The surface this antibody covers is a largely hydrophobic stretch of helices and loops, rich in methionine, leucine and isoleucine and edged with polar side chains and exposed backbone. It belongs to a DUF4440 domain-containing protein from Chloroflexota.

The target sequence: MSADPNIDEIVHRHGKAIVSMDIGQIMTDLMPEAMTKLQQAAGGGAAVQIHSYELLGHTRDGEDEVYDVKYIGPQSFTVRARWRRFGSEWKIADADIIARD

The starting antibody Fv: VH: EVQLVQSGAEVKKPGSSVKVSCKASGYTFTSNRMHWVRQAPGQGLEWIGEINIENGKTKYNQKFKDRATLTVDKSTSTAYMELSSLRSEDTAVYYCARFVREEGKGPKMVWGQGTLVTVSS VL: DIQMTQSPSSVSASVGDRVTITCKASQSIQPAYAWYQQKPGKSPKLLIYKLFFLKSGVPSRFSDSGSGTDFTLTISSLQPEDFATYFCQQFNPDFSTFGGGTKVEIK

Co-folded model of the target and the binder:
């Protein structure tokens, strides 16, 4: 029987999805509220090419797993993503852009 | 580089089924998702669904959910779209498509060459 | 399901003209959309995408805008290579929908 993926694997899957423009996976990972917050934080945004990512830190906060992920490109930025379990799935329940280069 | 090669054109009778193949080749960073899209003659694009090529999970346009089946054979790097209970309005070019990222460039979508399926009595 | 209504269905224009294409979603959409260009006998080509803070670059004559249910593609000065059919697409976690298309023809 397969075990559920651990949250580290799921966070990496999301990071790879961002780099590869796997839109379906990106949207599957994000709750609507988190999508809206990221949209508002982007503020109409310039074109951004992301070519890699780096996990900077991980903090457990109650039932939530909070990851800081740096997305690396011409203009790098760091997202603090709050992952929460919904049944057998992990989704990003909240996200903030916490740094920009 | 990344290429999607589809099976050849098919002529089908109403009520039958068709299975279109889409073979992937080449090395690159690609999404895990294969999309299937169709275009009836002189018409716009219609999304049929997608399949995650790593785990086989599917999502369907509700219009096709009862008639379309998406599968993947990882050993041959081939995705399949089967559409059953064919009707004349299913006459279309069927495409597979996949996001890829080329090194040093932004992402793009690679499309198969298309497979014409003609449903006629 | 979200319906996408694209207008106009066709437009006749000359090189140098400004062309605007509009898509309306039947309900408010997330900022996850794309525009495609398709020439006769060819598969569609991704022209523009916007996925939250991720956005493609485009030639400067192309611009996009949008919020809620309405979004547009504008070609500020039409070039010979821009005569094509254009499609919008919205993305939803469970499905995706295309607009009906806009054929941009030489006058």
């Amino acid at each position: 029987m397969s075990a559920d993926p651990n949250i580290d694997e799921i966070v990496h899957r999301h990071g790879k999805a961002i780099v590869s423009m796997d839109i379906g996976q990106i949207m599957t990972d994000l709750m609507p509220e988190a999508m809206t917050k990221l949209q508002q934080a982007a503020g109409g945004g310039a074109a951004v090419q992301i070519h890699s990512y780096e996990l900077l830190g991980h903090t457990r906060d109650g039932e939530d797993e909070v990851y800081d992920v740096k997305y690396i490109g011409p203009q790098s930025f760091t997202v603090r993503a709050r992952w929460r379990r919904f049944g057998s799935e992990w989704k990003i329940a909240d996200a903030d852009i916490i740094a920009r280069d | 580089e990344v290429q999607l090669v589809q099976s050849g054109a098919e002529v089908k009778k109403p009520g039958s089924s068709v299975k279109v193949s889409c073979k992937a080749s080449g090395y690159t960073f690609t999404s895990n998702r294969m999309h299937w899209v169709r275009q009836a003659p002189g018409q716009g694009l219609e999304w049929i669904g997608e399949i995650n090529i790593e785990n086989g999970k599917t999502k369907y346009n509700q219009k096709f959910k009862d008639r379309a089946t998406l599968t993947v054979d990882k050993s041959t790097s081939t995705a399949y779209m089967e559409l059953s209970s064919l009707r004349s309005e299913d006459t279309a070019v069927y495409y597979c498509a996949r996001f890829v990222r080329e090194e040093g460039k932004g992402p793009k979508m690679v499309w198969g060459q298309g497979t014409l399926v003609t449903v006629s009595s | 399901d979200i319906q996408m209504t694209q207008s106009p269905s066709s437009v006749s224009a000359s090189v140098g003209d400004r062309v605007t294409i509009t898509c309306k979603a039947s309900q408010s959409i997330q900022p996850a959309y794309a525009w495609y260009q398709q020439k006769p006998g060819k598969s569609p080509k991704l022209l523009i995408y916007k996925l939250f803070f991720l956005k493609s670059g485009v030639p400067s004559r192309f611009s996009d805008s949008g919020s809620g249910t309405d979004f547009t593609l504008t070609i500020s000065s039409l070039q010979p290579e821009d005569f094509a059919t254009y499609f919008c697409q919205q993305f939803n976690p469970d499905f995706s929908t295309f607009g009906g298309g806009t054929k941009v023809e030489i006058k």

Every structure and outcome here comes from computation, with nothing measured at the bench. Antibody residues are marked HC (heavy chain) or LC (light chain) and numbered sequentially along each chain, while unmarked residues are the target's. Each round is built on and compared with the parent sequence, the best design so far.

Round 1 pairs HC N52G with LC F53R. HC N52, in CDR-H2, has no lasting contact with the target, while LC F53, in CDR-L2, rests against L38, A42 and F77. The predicted effect is negative. The variant cannot be placed reliably, perhaps because a charge suits that greasy patch poorly or because glycine loosens its loop.

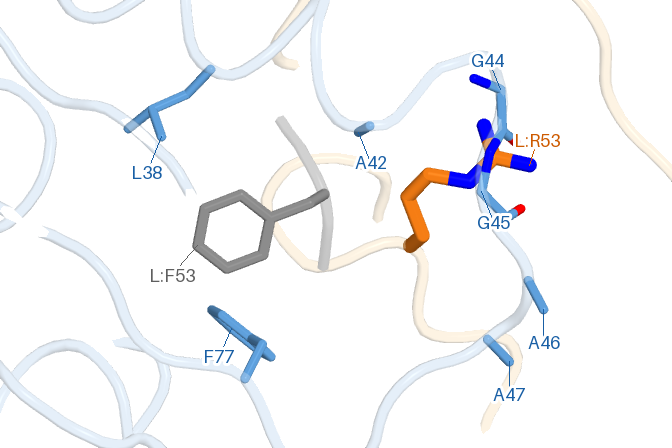
LC F53R overlaid on the parent pose near L38, A42 and F77, with the old side chain gray, the new one orange and target residues blue. Dashes in these pictures mark polar contacts in a single prediction; only those that persist from model to model count as bonds in the text.

Round 2 introduces two tyrosines, HC F99Y in CDR-H3 and LC L51Y in CDR-L2. The phenylalanine touches M21 and I23, and the leucine touches I23 and I26. The pair underperforms in silico. No clear binding mode emerges, and the added hydroxyls and bulk may be hard to fit among these nonpolar side chains.

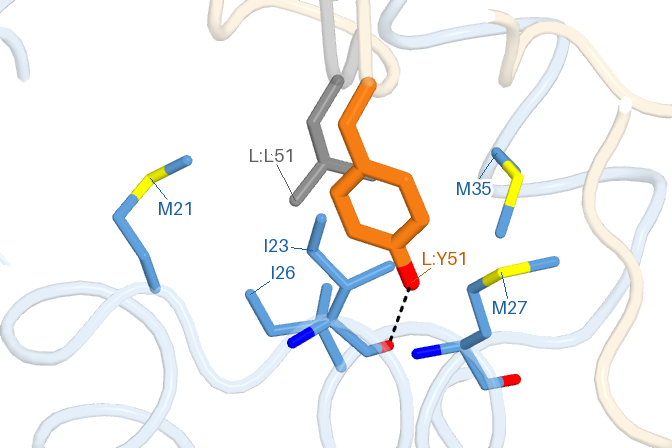
LC L51Y beside M21, I23, I26 and M27.

Round 3 tries LC P31T in CDR-L1, where proline meets Q39, and LC F91L in CDR-L3, where the ring lies on I23. Together they are expected to hurt. The resulting geometry is uncertain, but losing either proline's rigidity or the aromatic surface could be responsible.

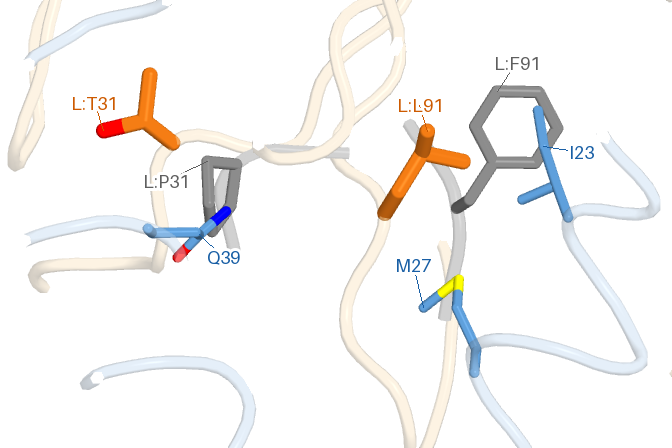
LC F91L and LC P31T with I23, M27 and Q39.

Round 4 combines HC S31P, HC F99R and LC F91Y. The CDR-H1 serine sits against D22, both phenylalanines touch I23, and HC F99 also reaches M21. The variant underperforms the parent sequence in silico. Its contacts cannot be assigned, though putting arginine against hydrophobic residues is one plausible cost.

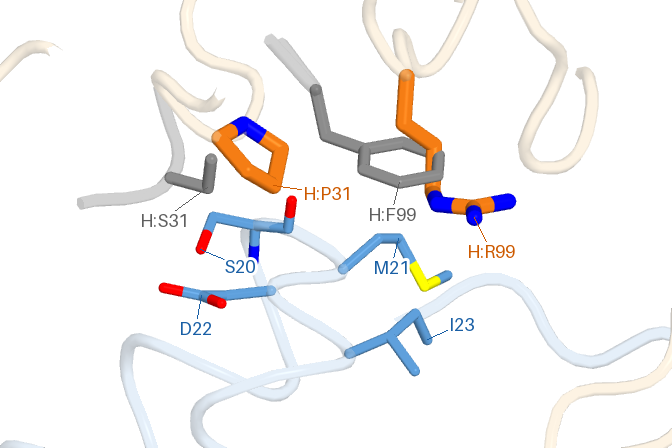
HC F99R and HC S31P around S20, M21, D22 and I23.

Round 5 makes a single replacement, LC Q30F, at a CDR-L1 glutamine that only grazes M35 and Q39. The predicted effect is about neutral, so the starting design remains the parent sequence. The ring settles on M27 and M35, and HC G106 gains a backbone hydrogen bond to Q49. These added contacts do not explain the lack of benefit.

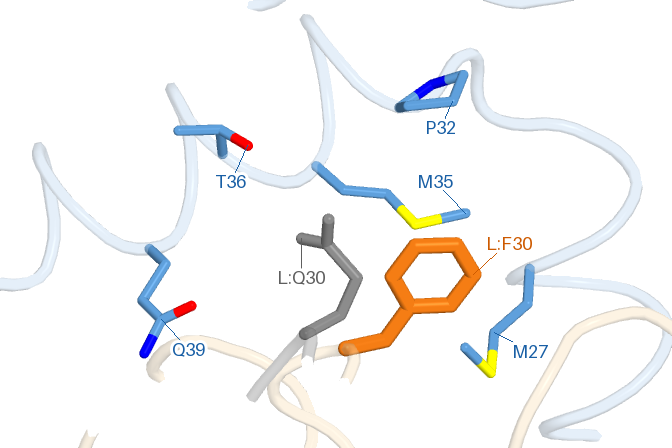
LC Q30F near M27, P32, M35 and Q39.

Round 6 tests HC R33Y in CDR-H1. The arginine lies along D22, G24 and Q25, forming a salt bridge with D22 and a hydrogen bond with Q25. This replacement is expected to help, and the variant becomes the parent sequence.

Tyrosine gives up the salt bridge, stays against G24 and Q25, and hydrogen-bonds to T28. Elsewhere, HC N32 and HC N52 gain hydrogen bonds to Q25 and HC K57 forms a salt bridge with E89, while LC L51 leaves I23. A flat ring probably fits well over the helix at G24, which has no side chain in the way, and may let neighboring polar groups find partners.

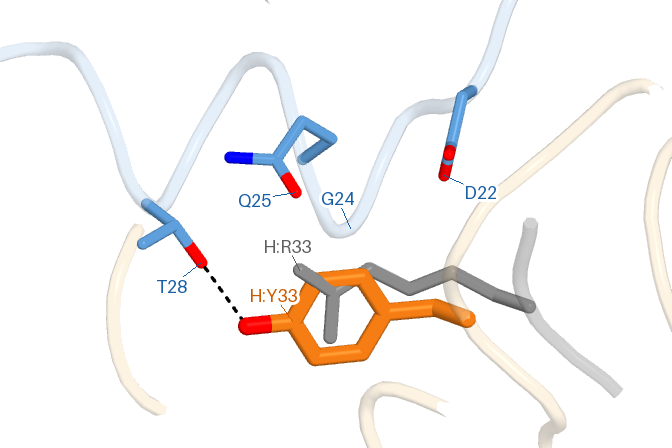
HC R33Y with D22, G24, Q25 and T28.

Round 7 brings together HC E50H, HC R101F and LC F53Y. HC E50, in CDR-H2, just brushes G24. HC R101, in CDR-H3, lies over V19, S20 and H51, hydrogen-bonding to H51 and the backbone of V19 and I50. LC F53 touches A42, F77 and I97 and pairs with the V48 backbone. The predicted effect is strongly negative. There is no dependable structure to inspect, but phenylalanine cannot supply arginine's side-chain hydrogen bonds, making it a reasonable suspect.

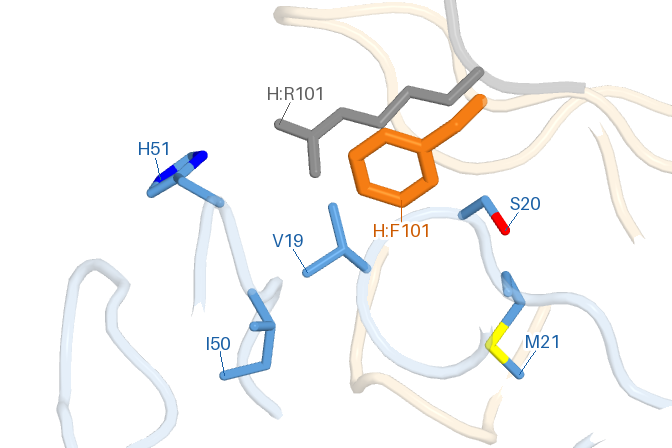
HC R101F superimposed on the parent pose by V19, S20, I50 and H51.

Round 8 enlarges three side chains through HC N32Y, HC F99W and LC F91W. The CDR-H1 asparagine hydrogen-bonds to Q25 and, through its backbone, to D22. HC F99 covers M21 and I23, and LC F91 touches I23. This variant outperforms the parent sequence by a wide margin in silico and takes its place.

HC Y32 keeps the backbone bond and reaches R13. HC W99 spans M21, D22 and I23 and hydrogen-bonds to the M21 backbone, while LC W91 stays on I23. LC P31 takes over contact with M35 from LC Q30, and LC L54 trades I18 for F77. The larger rings likely fill the interface more completely, though this round cannot divide the credit among them.

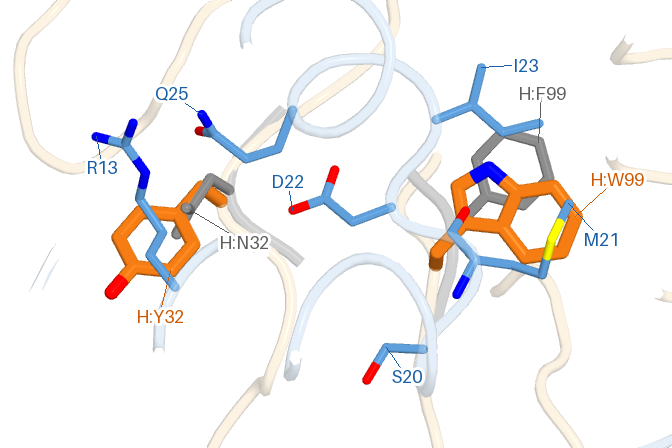
HC F99W and HC N32Y near R13, M21, D22 and I23.

Round 9 couples LC F53N with LC P93L. The phenylalanine contacts A42, V48, F77 and I97, and the CDR-L3 proline now rests on M35. The predicted effect is positive, and both replacements join the parent sequence.

LC N53 retains A42, F77 and the backbone pairing with V48, while LC L93 spreads across M27, L30, P32 and M35. HC W99 loses its contact with I23. Leucine's broader hydrophobic reach may drive the gain, although neither change is tested alone.

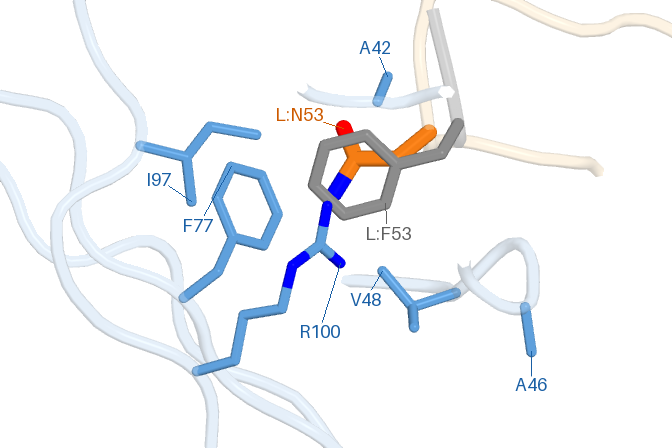
LC F53N beside A42, V48, F77 and I97.

Round 10 makes HC W99L along with LC K50V and LC K55W in CDR-L2. HC W99 sits on M21, LC K50 skims A47, and LC K55 lies against A47 while pairing with the V48 backbone. The set is expected to hurt considerably. With no trustworthy placement, the cause is open: leucine may cover too little of M21, or the light-chain changes may disturb the backbone pairing.

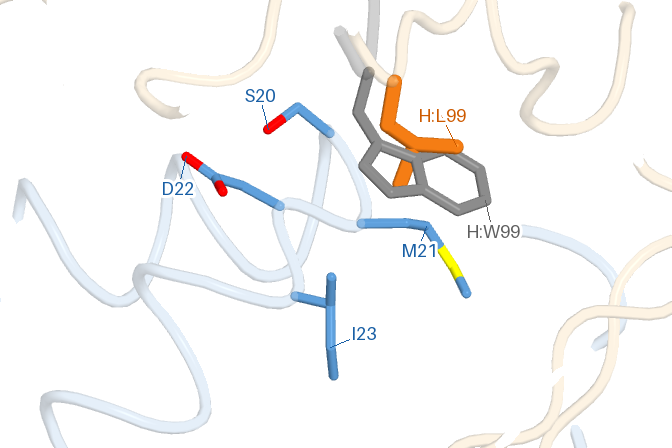
HC W99L with S20, M21, D22 and I23.

Round 11 tries HC Y32F and HC R101K. The tyrosine leans on R13 and bonds through its backbone to D22, while the arginine hydrogen-bonds to the backbone of V19, I50 and H51. In silico, the pair underperforms badly. The new contacts are unresolved. Lysine keeps the charge but probably cannot bridge those carbonyls as arginine's branched tip does, and the missing tyrosine hydroxyl may also matter.

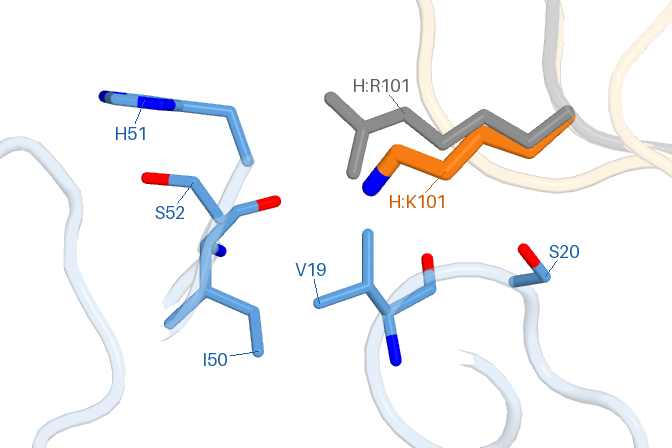
HC R101K overlaid on the parent pose near V19, I50 and H51.

In round 12, LC W91F restores the starting residue where tryptophan rests on I23. The predicted effect is large and negative. The antibody no longer finds a well-defined position, which suggests that the larger ring matters in this parent sequence, even though both rings have been modelled against I23.

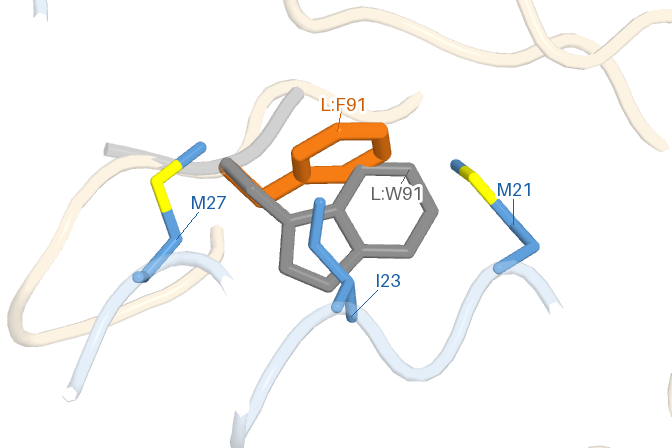
LC W91F placed on the parent pose beside M21, I23 and M27.

Round 13 combines LC K55E, LC N92D and LC L93A. The lysine contacts A47 and the V48 backbone, the CDR-L3 asparagine hardly reaches M27, and the leucine covers M27, L30, P32 and M35. These replacements are expected to hurt a great deal. No convincing complex results. Alanine would leave much of leucine's patch uncovered, and the new acids may be unwelcome beside nonpolar surface.

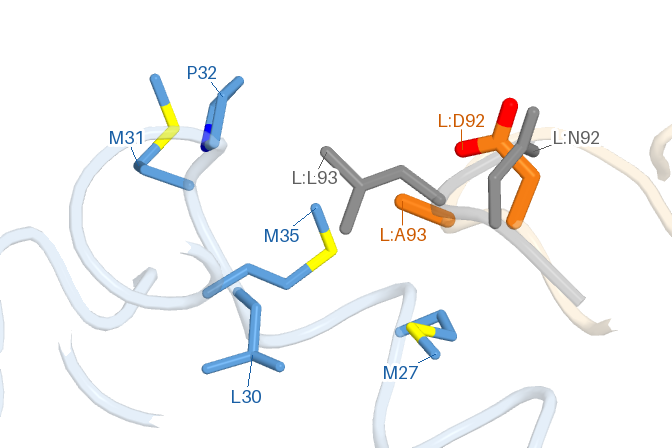
LC L93A and LC N92D superimposed on the parent pose near M27, L30, P32 and M35.

Round 14 tests HC Y32V alone, at the tyrosine that meets R13 and bonds to D22. The variant underperforms severely in silico. Its binding mode is unclear, but valine could still offer the backbone bond, so the cost more likely comes from losing the ring against R13 or from valine's branching altering the loop.

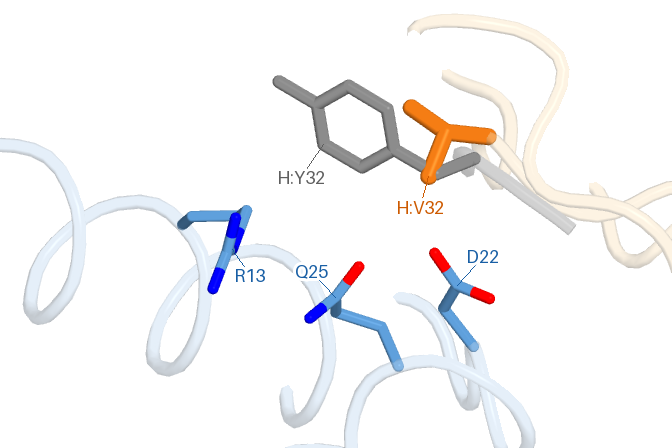
HC Y32V overlaid on the parent pose with R13, D22 and Q25.

Round 15 makes HC W99Y, exchanging the ring that lies on M21. The predicted effect is sharply negative. Tyrosine touches both M21 and I23, while LC N53 loses F77. These modest shifts do not account for so large a drop, though tryptophan's size and shape may help seat the whole interface.

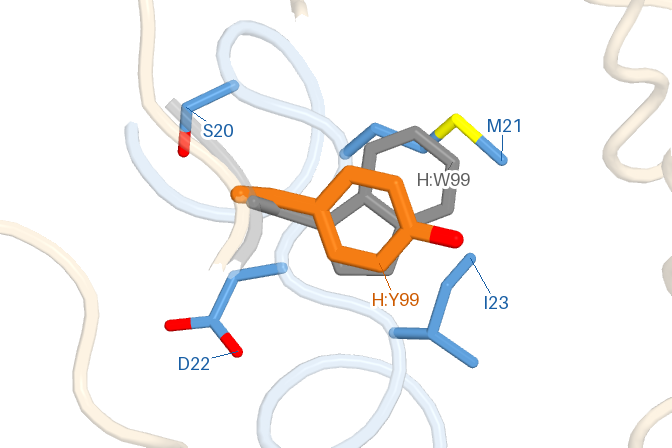
HC W99Y beside S20, M21, D22 and I23.

Round 16 introduces LC P31F, where proline contacts M27 and M35. It is expected to hurt substantially. The variant has no reliable fit to the target, possibly because the ring crowds the site or because CDR-L1 depends on proline's constraint.

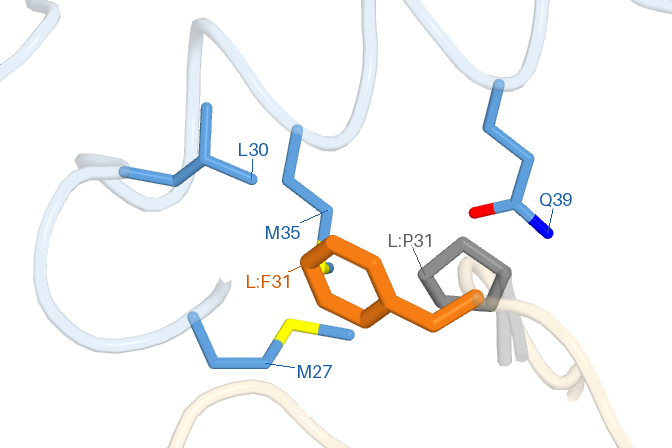
LC P31F placed on the parent pose near M27, L30, M35 and Q39.

The best design overall comes from round 9 and far outperforms the start in silico. It carries HC N32Y, HC R33Y, HC F99W, LC F53N, LC F91W and LC P93L.

Its sequence: VH: EVQLVQSGAEVKKPGSSVKVSCKASGYTFTSYYMHWVRQAPGQGLEWIGEINIENGKTKYNQKFKDRATLTVDKSTSTAYMELSSLRSEDTAVYYCARWVREEGKGPKMVWGQGTLVTVSS VL: DIQMTQSPSSVSASVGDRVTITCKASQSIQPAYAWYQQKPGKSPKLLIYKLFNLKSGVPSRFSDSGSGTDFTLTISSLQPEDFATYFCQQWNLDFSTFGGGTKVEIK

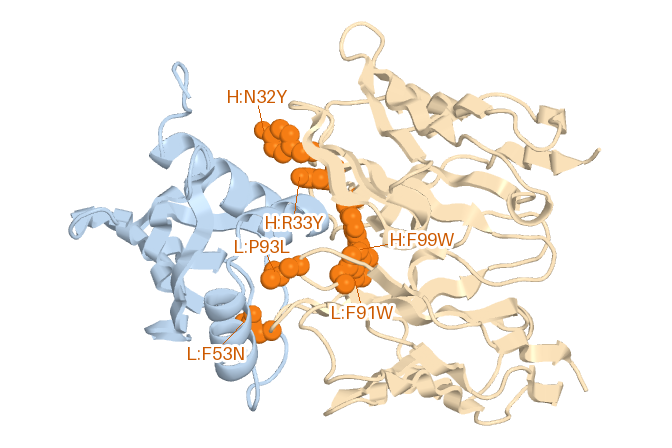
The final complex, with the target pale blue, the antibody pale orange and the side chains that differ from the start as orange spheres.

For this target, the predictions favor large aromatics around M21 and I23, with tryptophan at HC 99 and LC 91. They also favor tyrosine at HC 32 against R13, and at HC 33 over G24 and Q25 with a hydrogen bond to T28. Single replacements support each of these choices. Evidence from combined changes points to arginine at HC 101 for the backbone of V19, I50 and H51, and to leucine at LC 93 for the patch between M27 and M35. LC 53 and LC 55 pair with V48 through their backbones, and LC 53 need not be aromatic.

The predictions argue against smaller side chains at HC 32, HC 99 or LC 91, and against replacing the proline at LC 31. More tentatively, they discourage new charges beside the hydrophobic patches.